# Fitting a Minibinder to a HEPN Nuclease

How do you cover a surface that is part oily and part polar? This site on a HEPN family nuclease from Alistipes mixes aromatic and aliphatic side chains with amides and charges, mostly on helices. A binder must bury the greasy parts without depriving the polar ones of partners.

The target sequence: MKEAKDIVFIKNTLEVLKQYDQFKGELGQSYARTLFINACIGLLFIPRSNSIYDKLPDEIVSKEKWGIDADDIKICTPKRTVKQVARHLRNSIGHNCFEYDCPLCVSKPIEKISFKDLSPNSQLTFQATLKFKDFSCFVLKIANFAMEN

The starting design, a 70-residue minibinder that meets the target with two helices: NNDDDDYERIYDKLKKARDNLKEALAELKKLKAILKKKKATKKDRKAYKKAIKKAKKAAKKLDRIYGTLN

Predicted complex (target, then binder):
């Protein structure tokens, strides 16, 4: 039931994001970016099932397949794989160790998001600065992966 | 973990706010289709503008609830 609840959350969130994107011109592009970033954070953080993250491939991330250029990840222990990057991003979110320029200033779009993750011993295990588009693409590909598996 | 009840509460708030936004976007889609027809009235255009405001309000509420994940 927990896994099914996570899948329903993912599916319905993706549907609303798709519908919202159809009207982003009418509804405000700067605000659409904020909503997409926060929804992507929710798509990574809210699902409680470890099976989603355990099933992700242990292949190196690539922009063509997963939306993230491995070279934009400065540190990722043990490797810059899809599974490990997703786990580090979720940890970064859960520990509130990420930053972006909030577009309360309606004239400035969000360009990049910076993430960190620390081990229990406070050692830096993940550090990445990702373009908004790349982060969003990665999250959407993970969400689609979860729905197919 | 004593945070499980907090997650369920946030999940329920997200579900309700998401569904409200989905309904507002569905109404907006319907009204946009009406505006593409030559028969669109001044009343139809006013309803469309009101639907845009409603969708913005619903999106702001959803975004605020997601922001509590920080």
């Amino acid at each position: 039931m927990k896994e099914a609840k996570d899948i329903v959350f993912i599916k319905n969130t993706l549907e609303v994001l798709k519908q919202y994107d159809q009207f982003k011109g009418e509804l405000g592009q700067s605000y659409a970016r904020t909503l997409f970033i926060n929804a992507c954070i929710g798509l990574l953080f809210i699902p409680r099932s470890n099976s989603i993250y355990d099933k992700l491939p242990d292949e190196i991330v690539s922009k063509e397949k997963w939306g993230i250029d491995a070279d934009d990840i400065k540190i990722c222990t043990p490797k810059r794989t899809v599974k490990q990057v997703a786990r580090h991003l979720r940890n970064s979110i859960g520990h509130n160790c990420f930053e972006y320029d909030c577009p309360l200033c309606v004239s400035k779009p969000i360009e990049k998001i910076s993430f960190k993750d620390l081990s229990p011993n406070s050692q830096l295990t993940f550090q990445a600065t990702l373009k908004f588009k790349d982060f969003s693409c990665f999250v959407l590909k993970i969400a689609n992966f979860a729905m197919e598996n | 973990n004593n945070d499980d009840d907090d997650y369920e509460r946030i999940y329920d708030k997200l579900k309700k706010a998401r569904d409200n936004l989905k309904e507002a976007l569905a109404e907006l889609k319907k009204l946009k289709a009406i505006l593409k027809k030559k028969k669109a009235t001044k009343k139809d255009r006013k309803a469309y503008k009101k639907a845009i405001k409603k969708a913005k309000k619903a999106a702001k509420k959803l975004d605020r609830i997601y922001g509590t994940l920080n």

Every structure and outcome here is a computed prediction, with no lab measurement behind it. Each round makes substitutions in the incumbent, the best binder so far, and is judged against it.

## Round 1

Problem: With asparagine in place of Asp63 and phenylalanine in place of Tyr66, is the variant an upgrade or a downgrade?

Solution: A predicted downgrade. In the second helix, Tyr66 lies against the target's Asn38, Ala39 and Gly42, whereas phenylalanine touches only Ile41. Asn63 keeps the target's Thr34 and Leu35 but loses Tyr31 and a hydrogen bond to Asn38. Either substitution could be responsible.

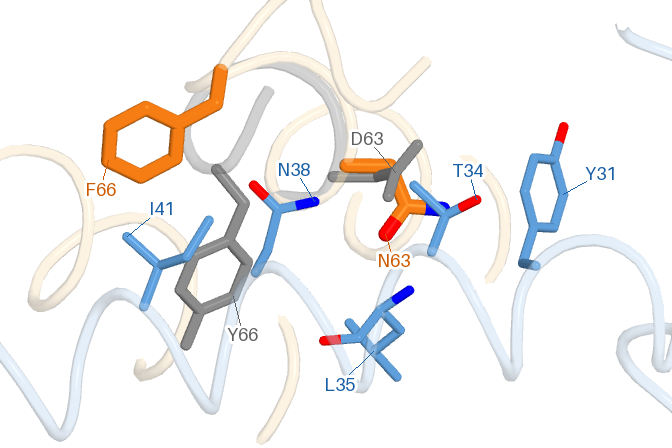
Phe66 and Asn63 near the target's Tyr31, Asn38 and Ile41, with the old binder overlaid on the new pose: old side chains gray, new ones orange, target residues blue. Each close-up shows one of several predicted models, with close polar atoms joined by dashes; a bond that most other predictions lack is treated as absent in the text.

## Round 2

Problem: Does the binder lose affinity with tryptophan in place of Tyr66?

Solution: Yes, it is predicted to. Like phenylalanine, tryptophan trades the target's Asn38, Ala39 and Gly42 for Ile41. With both a smaller and a larger aromatic shifting this way, tyrosine's shape and hydroxyl seem to suit this partly polar spot.

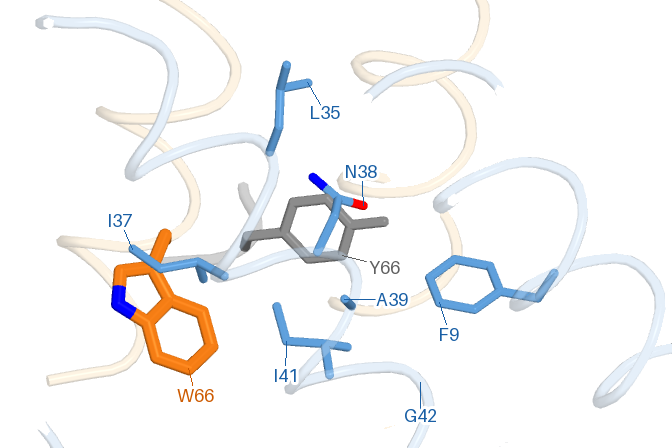
Tryptophan in place of Tyr66, with the target's Asn38, Ala39, Ile41 and Gly42.

## Round 3

Problem: Could phenylalanine in place of Leu25, glutamate in place of Lys32 and phenylalanine in place of Tyr48 boost binding?

Solution: No, predicted binding falls sharply. The variant cannot be placed reliably, so only the old contacts offer clues. Leu25 rests on the target's Gln19 and Tyr20, while Lys32 forms a salt bridge and Tyr48 a hydrogen bond with the target's Glu26. Reversing that charge and deleting that hydroxyl plausibly hurts, though no substitution is tested alone.

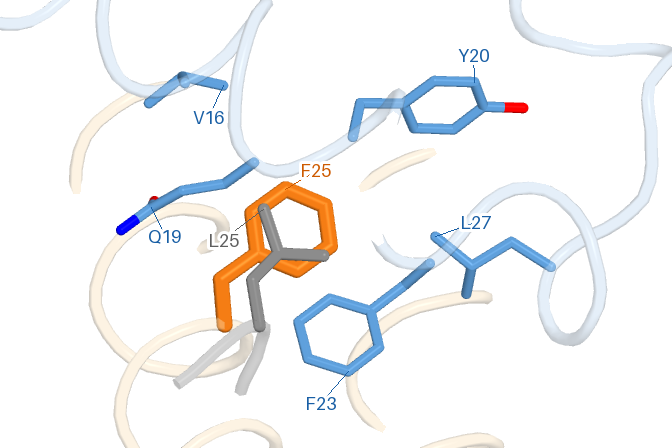
Phenylalanine in place of Leu25, with the target's Gln19, Tyr20 and Phe23.

## Round 4

Problem: With isoleucine in place of Lys15 and asparagine in place of Asp63, does the variant bind less or more tightly than the incumbent?

Solution: More tightly, by prediction, and both substitutions carry forward. Position 15, in the first helix, makes no lasting target contact before or after. Asn63 gives up the target's Tyr31 but keeps Thr34, Leu35 and, this time, the hydrogen bond to Asn38. The binder's Tyr7 swaps contact with the target's Phe45 for a hydrogen bond to the Ile46 backbone. These shifts do not clearly explain the gain.

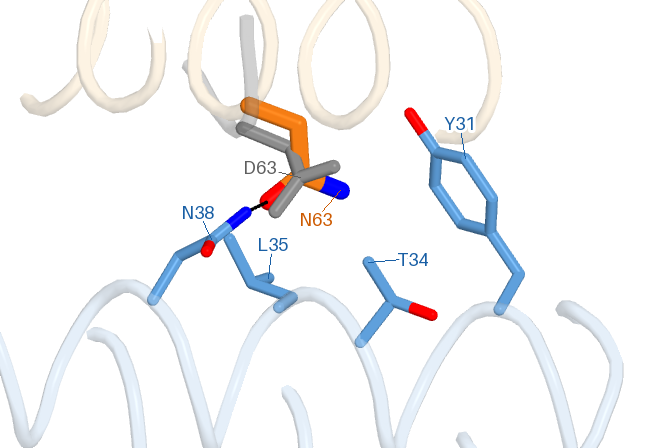
Asparagine in place of Asp63, with the target's Tyr31, Thr34, Leu35 and Asn38.

## Round 5

Problem: Would aspartate in place of Glu8, tyrosine in place of Lys22 and arginine in place of Tyr48 make binding worse or better?

Solution: Far worse, the prediction says, and no trustworthy pose emerges. Three polar links are disturbed at once: Glu8's salt bridge to the target's Lys5, Lys22's to the target's Glu15, and Tyr48's hydrogen bond to the target's Glu26. This round cannot say which matters most.

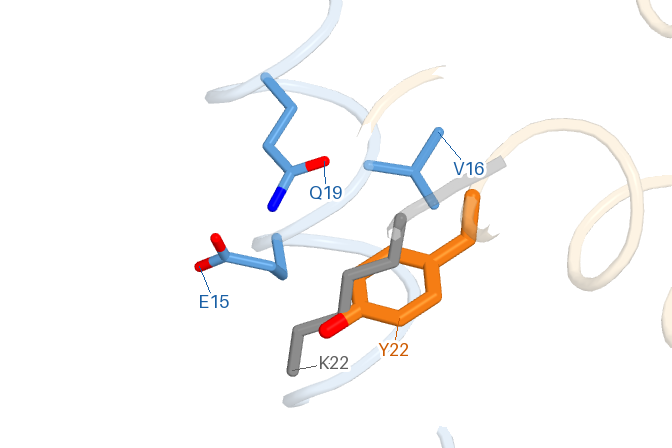
Tyrosine in place of Lys22, with the target's Glu15, Val16 and Gln19.

## Round 6

Problem: Is aspartate in place of Glu8, on its own, an upgrade or a downgrade?

Solution: A large predicted downgrade. Aspartate keeps the charge but is one methylene shorter, and the salt bridge to the target's Lys5 dwindles to a glancing contact. Reach appears to be essential here, and this substitution could by itself account for the previous round's drop.

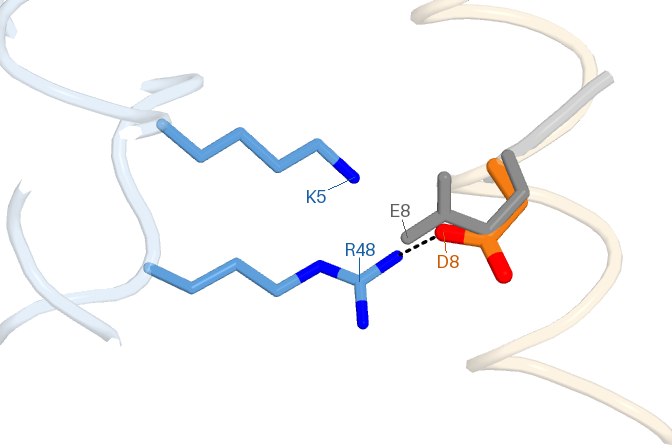
Aspartate in place of Glu8, with the target's Lys5 and Arg48.

## Round 7

Problem: Does the binder lose affinity with lysine in place of Leu28, tryptophan in place of Lys29 and tyrosine in place of Leu69?

Solution: Yes, a great deal of predicted affinity is lost, and the pose becomes uncertain. In the incumbent, Leu28 and Lys29 lean on the target's Phe23, and Leu69 on its Ile46. A new charge and two bulky rings may spoil those nonpolar contacts, but their effects cannot be separated.

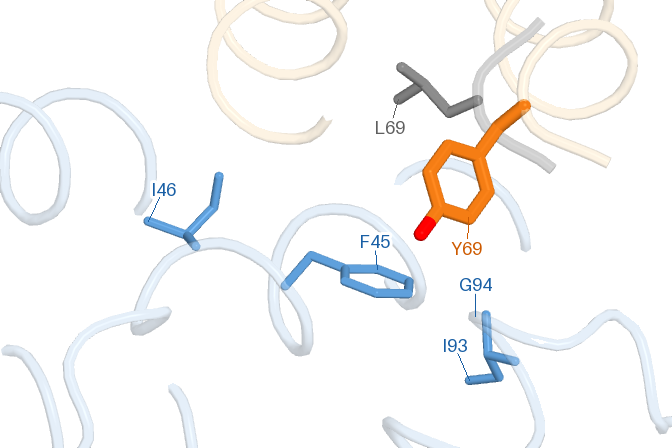
Tyrosine in place of Leu69, with the target's Phe45, Ile46 and Ile93.

## Round 8

Problem: Could phenylalanine in place of Asn70 boost binding?

Solution: Yes, predicted binding improves, and this variant becomes the incumbent. At the binder's C-terminus, just past the second helix, asparagine only grazes the target's Ile93, Asn96 and Phe98. Phenylalanine settles against the target's Asn38, Ile41, Gly42, Phe45 and Ile93. The ring probably helps by burying a largely hydrophobic patch that a small amide leaves uncovered.

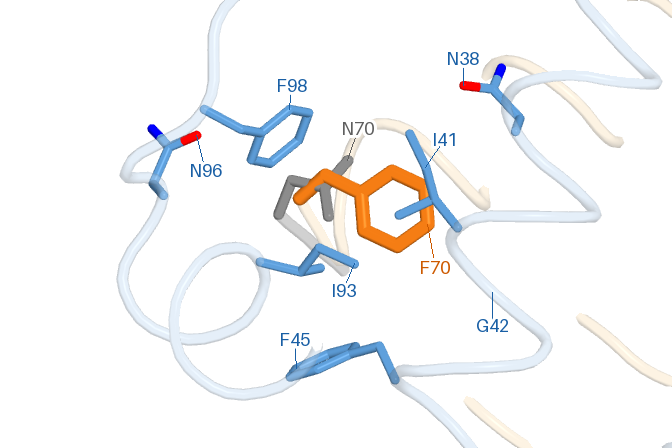
Phenylalanine in place of Asn70, with the target's Ile41, Gly42, Phe45 and Ile93.

## Round 9

Problem: With glutamine in place of Arg18, leucine in place of Lys22 and methionine in place of Lys60, is binding weaker or stronger?

Solution: Stronger in the prediction, so all three carry forward. Gln18 keeps arginine's contacts with the target's Asn12 and Val16, adds Phe9, and hydrogen-bonds to Asn12 and Thr13. Leu22 gives up the salt bridge to the target's Glu15 but nestles against Glu15, Val16 and Gln19. Met60 reaches the target's Tyr31, which Lys60 no longer holds steadily. Neutral side chains may fit these spots better than cations, though the credit belongs to the trio.

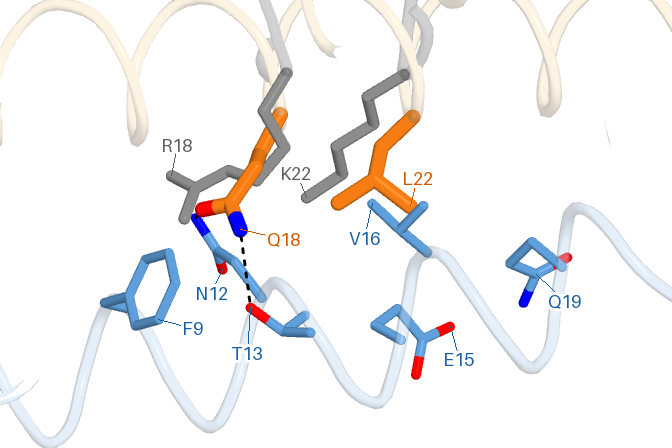
Glutamine in place of Arg18 and leucine in place of Lys22, with the target's Asn12, Thr13, Val16 and Gln19.

## Round 10

Problem: Would methionine in place of Leu25 make binding worse or better?

Solution: Neither, as modelled, and leucine stays. The longer, flexible methionine keeps the target's Gln19 and Tyr20 and extends to Phe23 and Leu27. However, the binder's Leu21 loses Tyr20 and its Leu22 loses Gln19, so gains and losses may cancel.

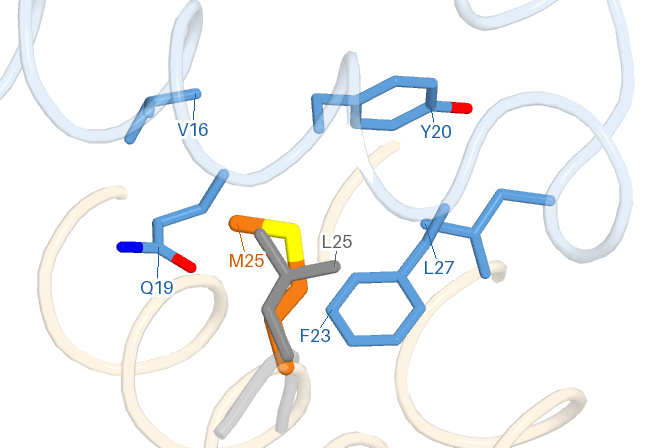
Methionine in place of Leu25, with the target's Gln19, Tyr20, Phe23 and Leu27.

## Round 11

Problem: Is the variant with valine in place of Leu22, aspartate in place of Ile52 and alanine in place of Lys56 an upgrade or a downgrade?

Solution: A computed downgrade. The shorter Val22 misses the target's Gln19, and Ala56 keeps the target's Tyr31 but misses Leu27. Asp52 abandons isoleucine's contact with the target's Glu26, perhaps repelled by the like charge. The binder's Asn63 gains hydrogen bonds to the target backbone, which apparently do not offset the combined loss of packing.

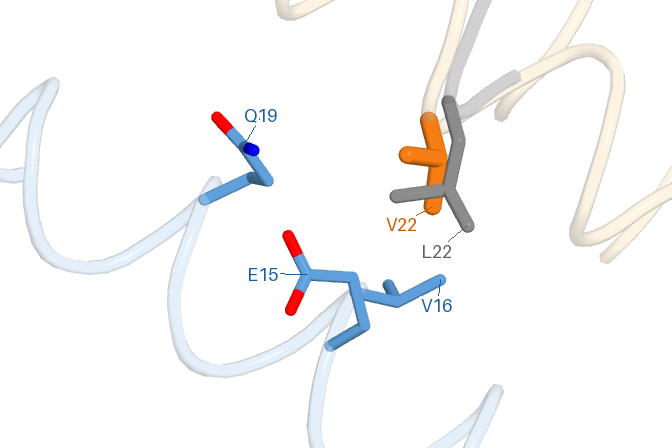
Valine in place of Leu22, with the target's Glu15, Val16 and Gln19.

## Round 12

Problem: Does the binder lose affinity with arginine in place of Lys29?

Solution: No, predicted affinity is roughly preserved, and the incumbent stands. Both side chains rest on the target's Phe23, and arginine adds a hydrogen bond to its Gln19. That bond may be worth little because water can satisfy the same groups.

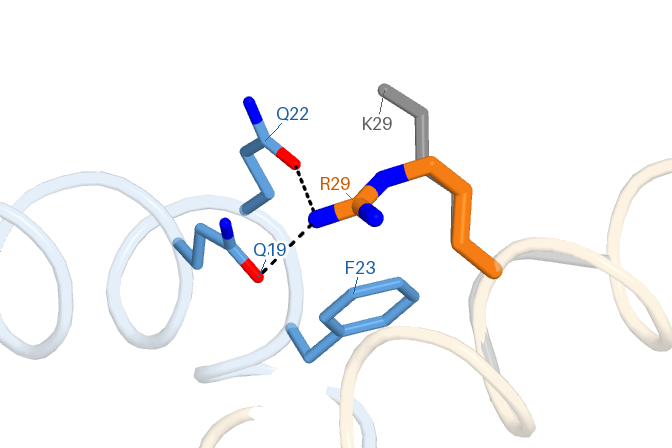
Arginine in place of Lys29, with the target's Gln19, Gln22 and Phe23.

## Round 13

Problem: Could arginine in place of Lys32 boost binding?

Solution: No, predicted binding stays about level, so lysine remains. Arginine preserves the contact with the target's Phe23 and the salt bridge to Glu26, adding a hydrogen bond to the Gln22 backbone. Either long cation seems able to do the job.

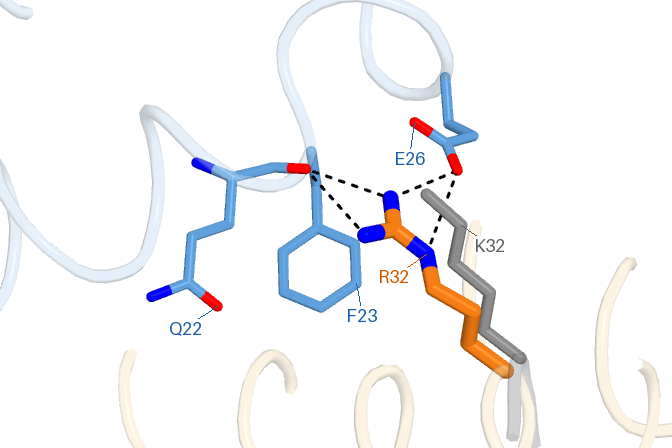
Arginine in place of Lys32, with the target's Gln22, Phe23 and Glu26.

## Round 14

Problem: With glutamine in place of Tyr11, does the variant bind less or more tightly than the incumbent?

Solution: More tightly, according to the prediction, and it takes over as incumbent. Gln11 still touches the target's Lys5 and Ile46 and hydrogen-bonds to Asp6, but loses Phe9 and a hydrogen bond to the Ile46 backbone. Meanwhile the binder's Ile15 gains the target's Lys5 and Phe9, and the binder's Tyr7 packs against the target's Ile46. The slimmer side chain may let its neighbors settle closer.

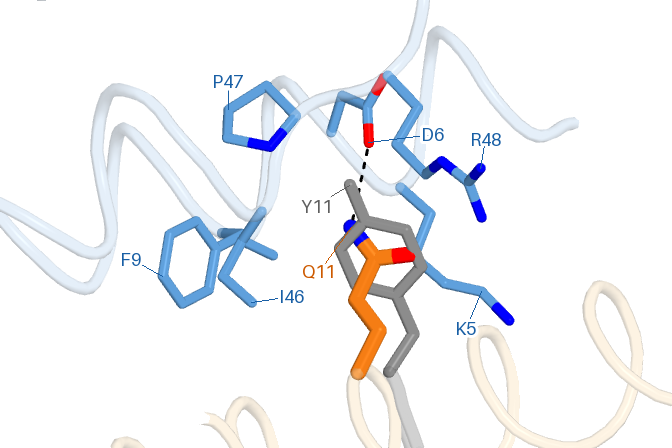
Glutamine in place of Tyr11, with the target's Lys5, Asp6, Phe9 and Ile46.

## Round 15

Problem: In this new incumbent, would arginine in place of Lys29 make binding worse or better?

Solution: Neither, by prediction, so lysine stays. Arginine again keeps the target's Phe23 and hydrogen-bonds to its Gln19, while the binder's Leu21 slips off the target's Tyr20. The extra bond brings no clear benefit in either background.

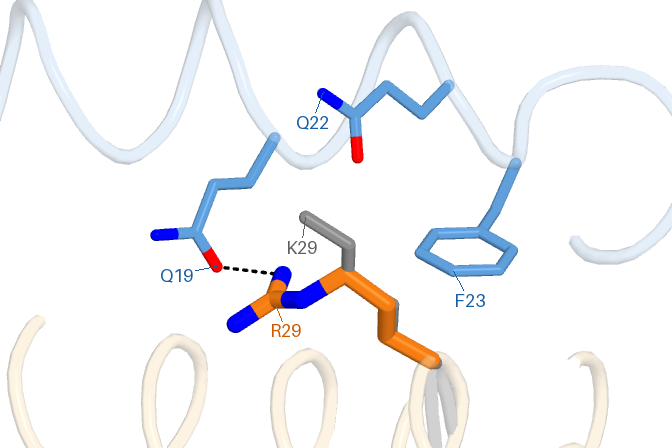
Arginine in place of Lys29, again with the target's Gln19, Gln22 and Phe23.

## Round 16

Problem: Is tyrosine in place of Leu22 an upgrade or a downgrade?

Solution: A predicted downgrade. Tyrosine touches the target's Glu15 and Gln19 but loses Val16, as does the binder's Gln18. The binder's Ala59 also leaves the target's Tyr20, despite small gains farther along the second helix. The ring may be too bulky to sit on Val16 as leucine does.

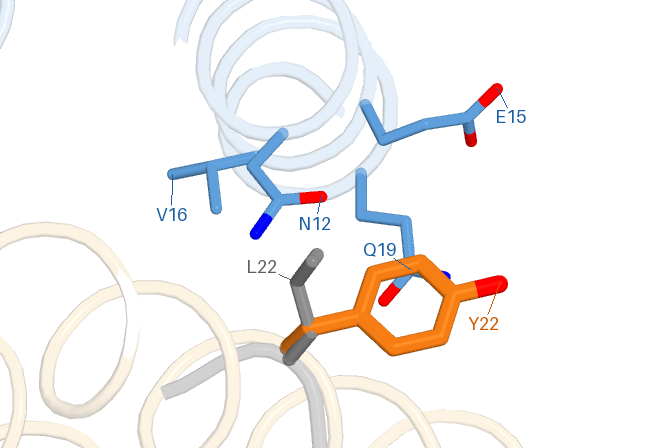
Tyrosine in place of Leu22, with the target's Glu15, Val16 and Gln19.

## Round 17

Problem: Does the binder lose affinity with glutamate in place of Asp4?

Solution: No, computed affinity is about the same, and aspartate stays. Asp4 forms a salt bridge with the target's Arg48 in the starting design, but by now it only brushes the target's Lys2 and Arg48, as does glutamate. Length seems to matter little at this fringe.

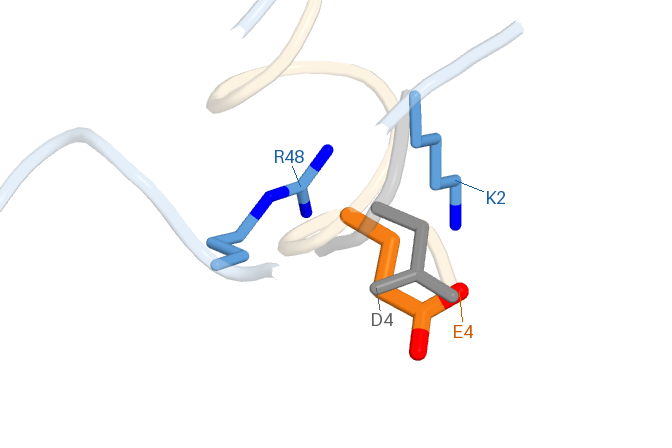
Glutamate in place of Asp4, with the target's Lys2 and Arg48.

## What this target wants

The best design is the round 14 variant: NNDDDDYERIQDKLIKAQDNLLEALAELKKLKAILKKKKATKKDRKAYKKAIKKAKKAAMKLNRIYGTLF

It carries Gln11, Ile15, Gln18, Leu22, Met60, Asn63 and Phe70. Its interface is modelled with confidence, and its predicted binding is far better than the starting design's.

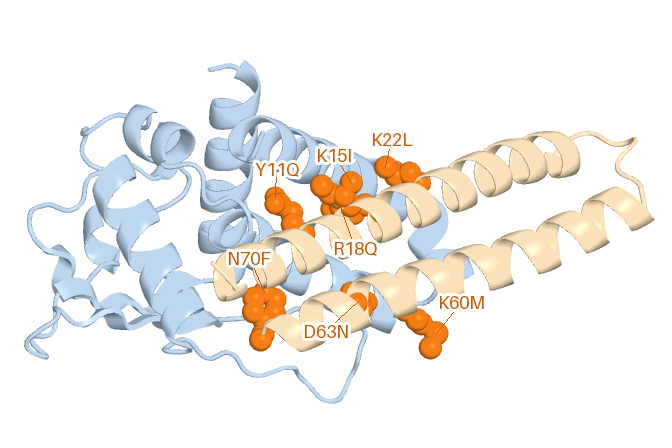
The final complex, with the target pale blue, the binder pale orange and side chains that differ from the start as orange spheres.

Along the binder's first helix, the predictions favor glutamate at position 8, long enough to reach the target's Lys5, and glutamine over tyrosine at 11. Leu14 and Ile15 cover the target's Phe9, and Gln18 hydrogen-bonds to its Thr13. Medium aliphatic side chains at 21, 22 and 25 suit the target's stretch from Val16 to Tyr20. The binder's Leu28 and either lysine or arginine at 29 and 32 surround the target's Phe23, while the cation at 32 and the binder's Tyr48 engage the target's Glu26.

Along the second helix, the favored design keeps Ile52 and Lys56, sets Met60 against the target's Tyr31, and meets the target's Asn38 with Asn63 and Tyr66. It ends with phenylalanine at 70, covering the target's Ile41, Phe45 and Ile93.

The predictions argue against aspartate at 8, tryptophan at 66 and tyrosine at 22. More tentatively, since the evidence comes from grouped substitutions, they discourage putting acids near the target's Glu26, removing the hydroxyl of the binder's Tyr48 or Tyr66, and introducing lysine at 28 or large rings at 25, 29 and 69.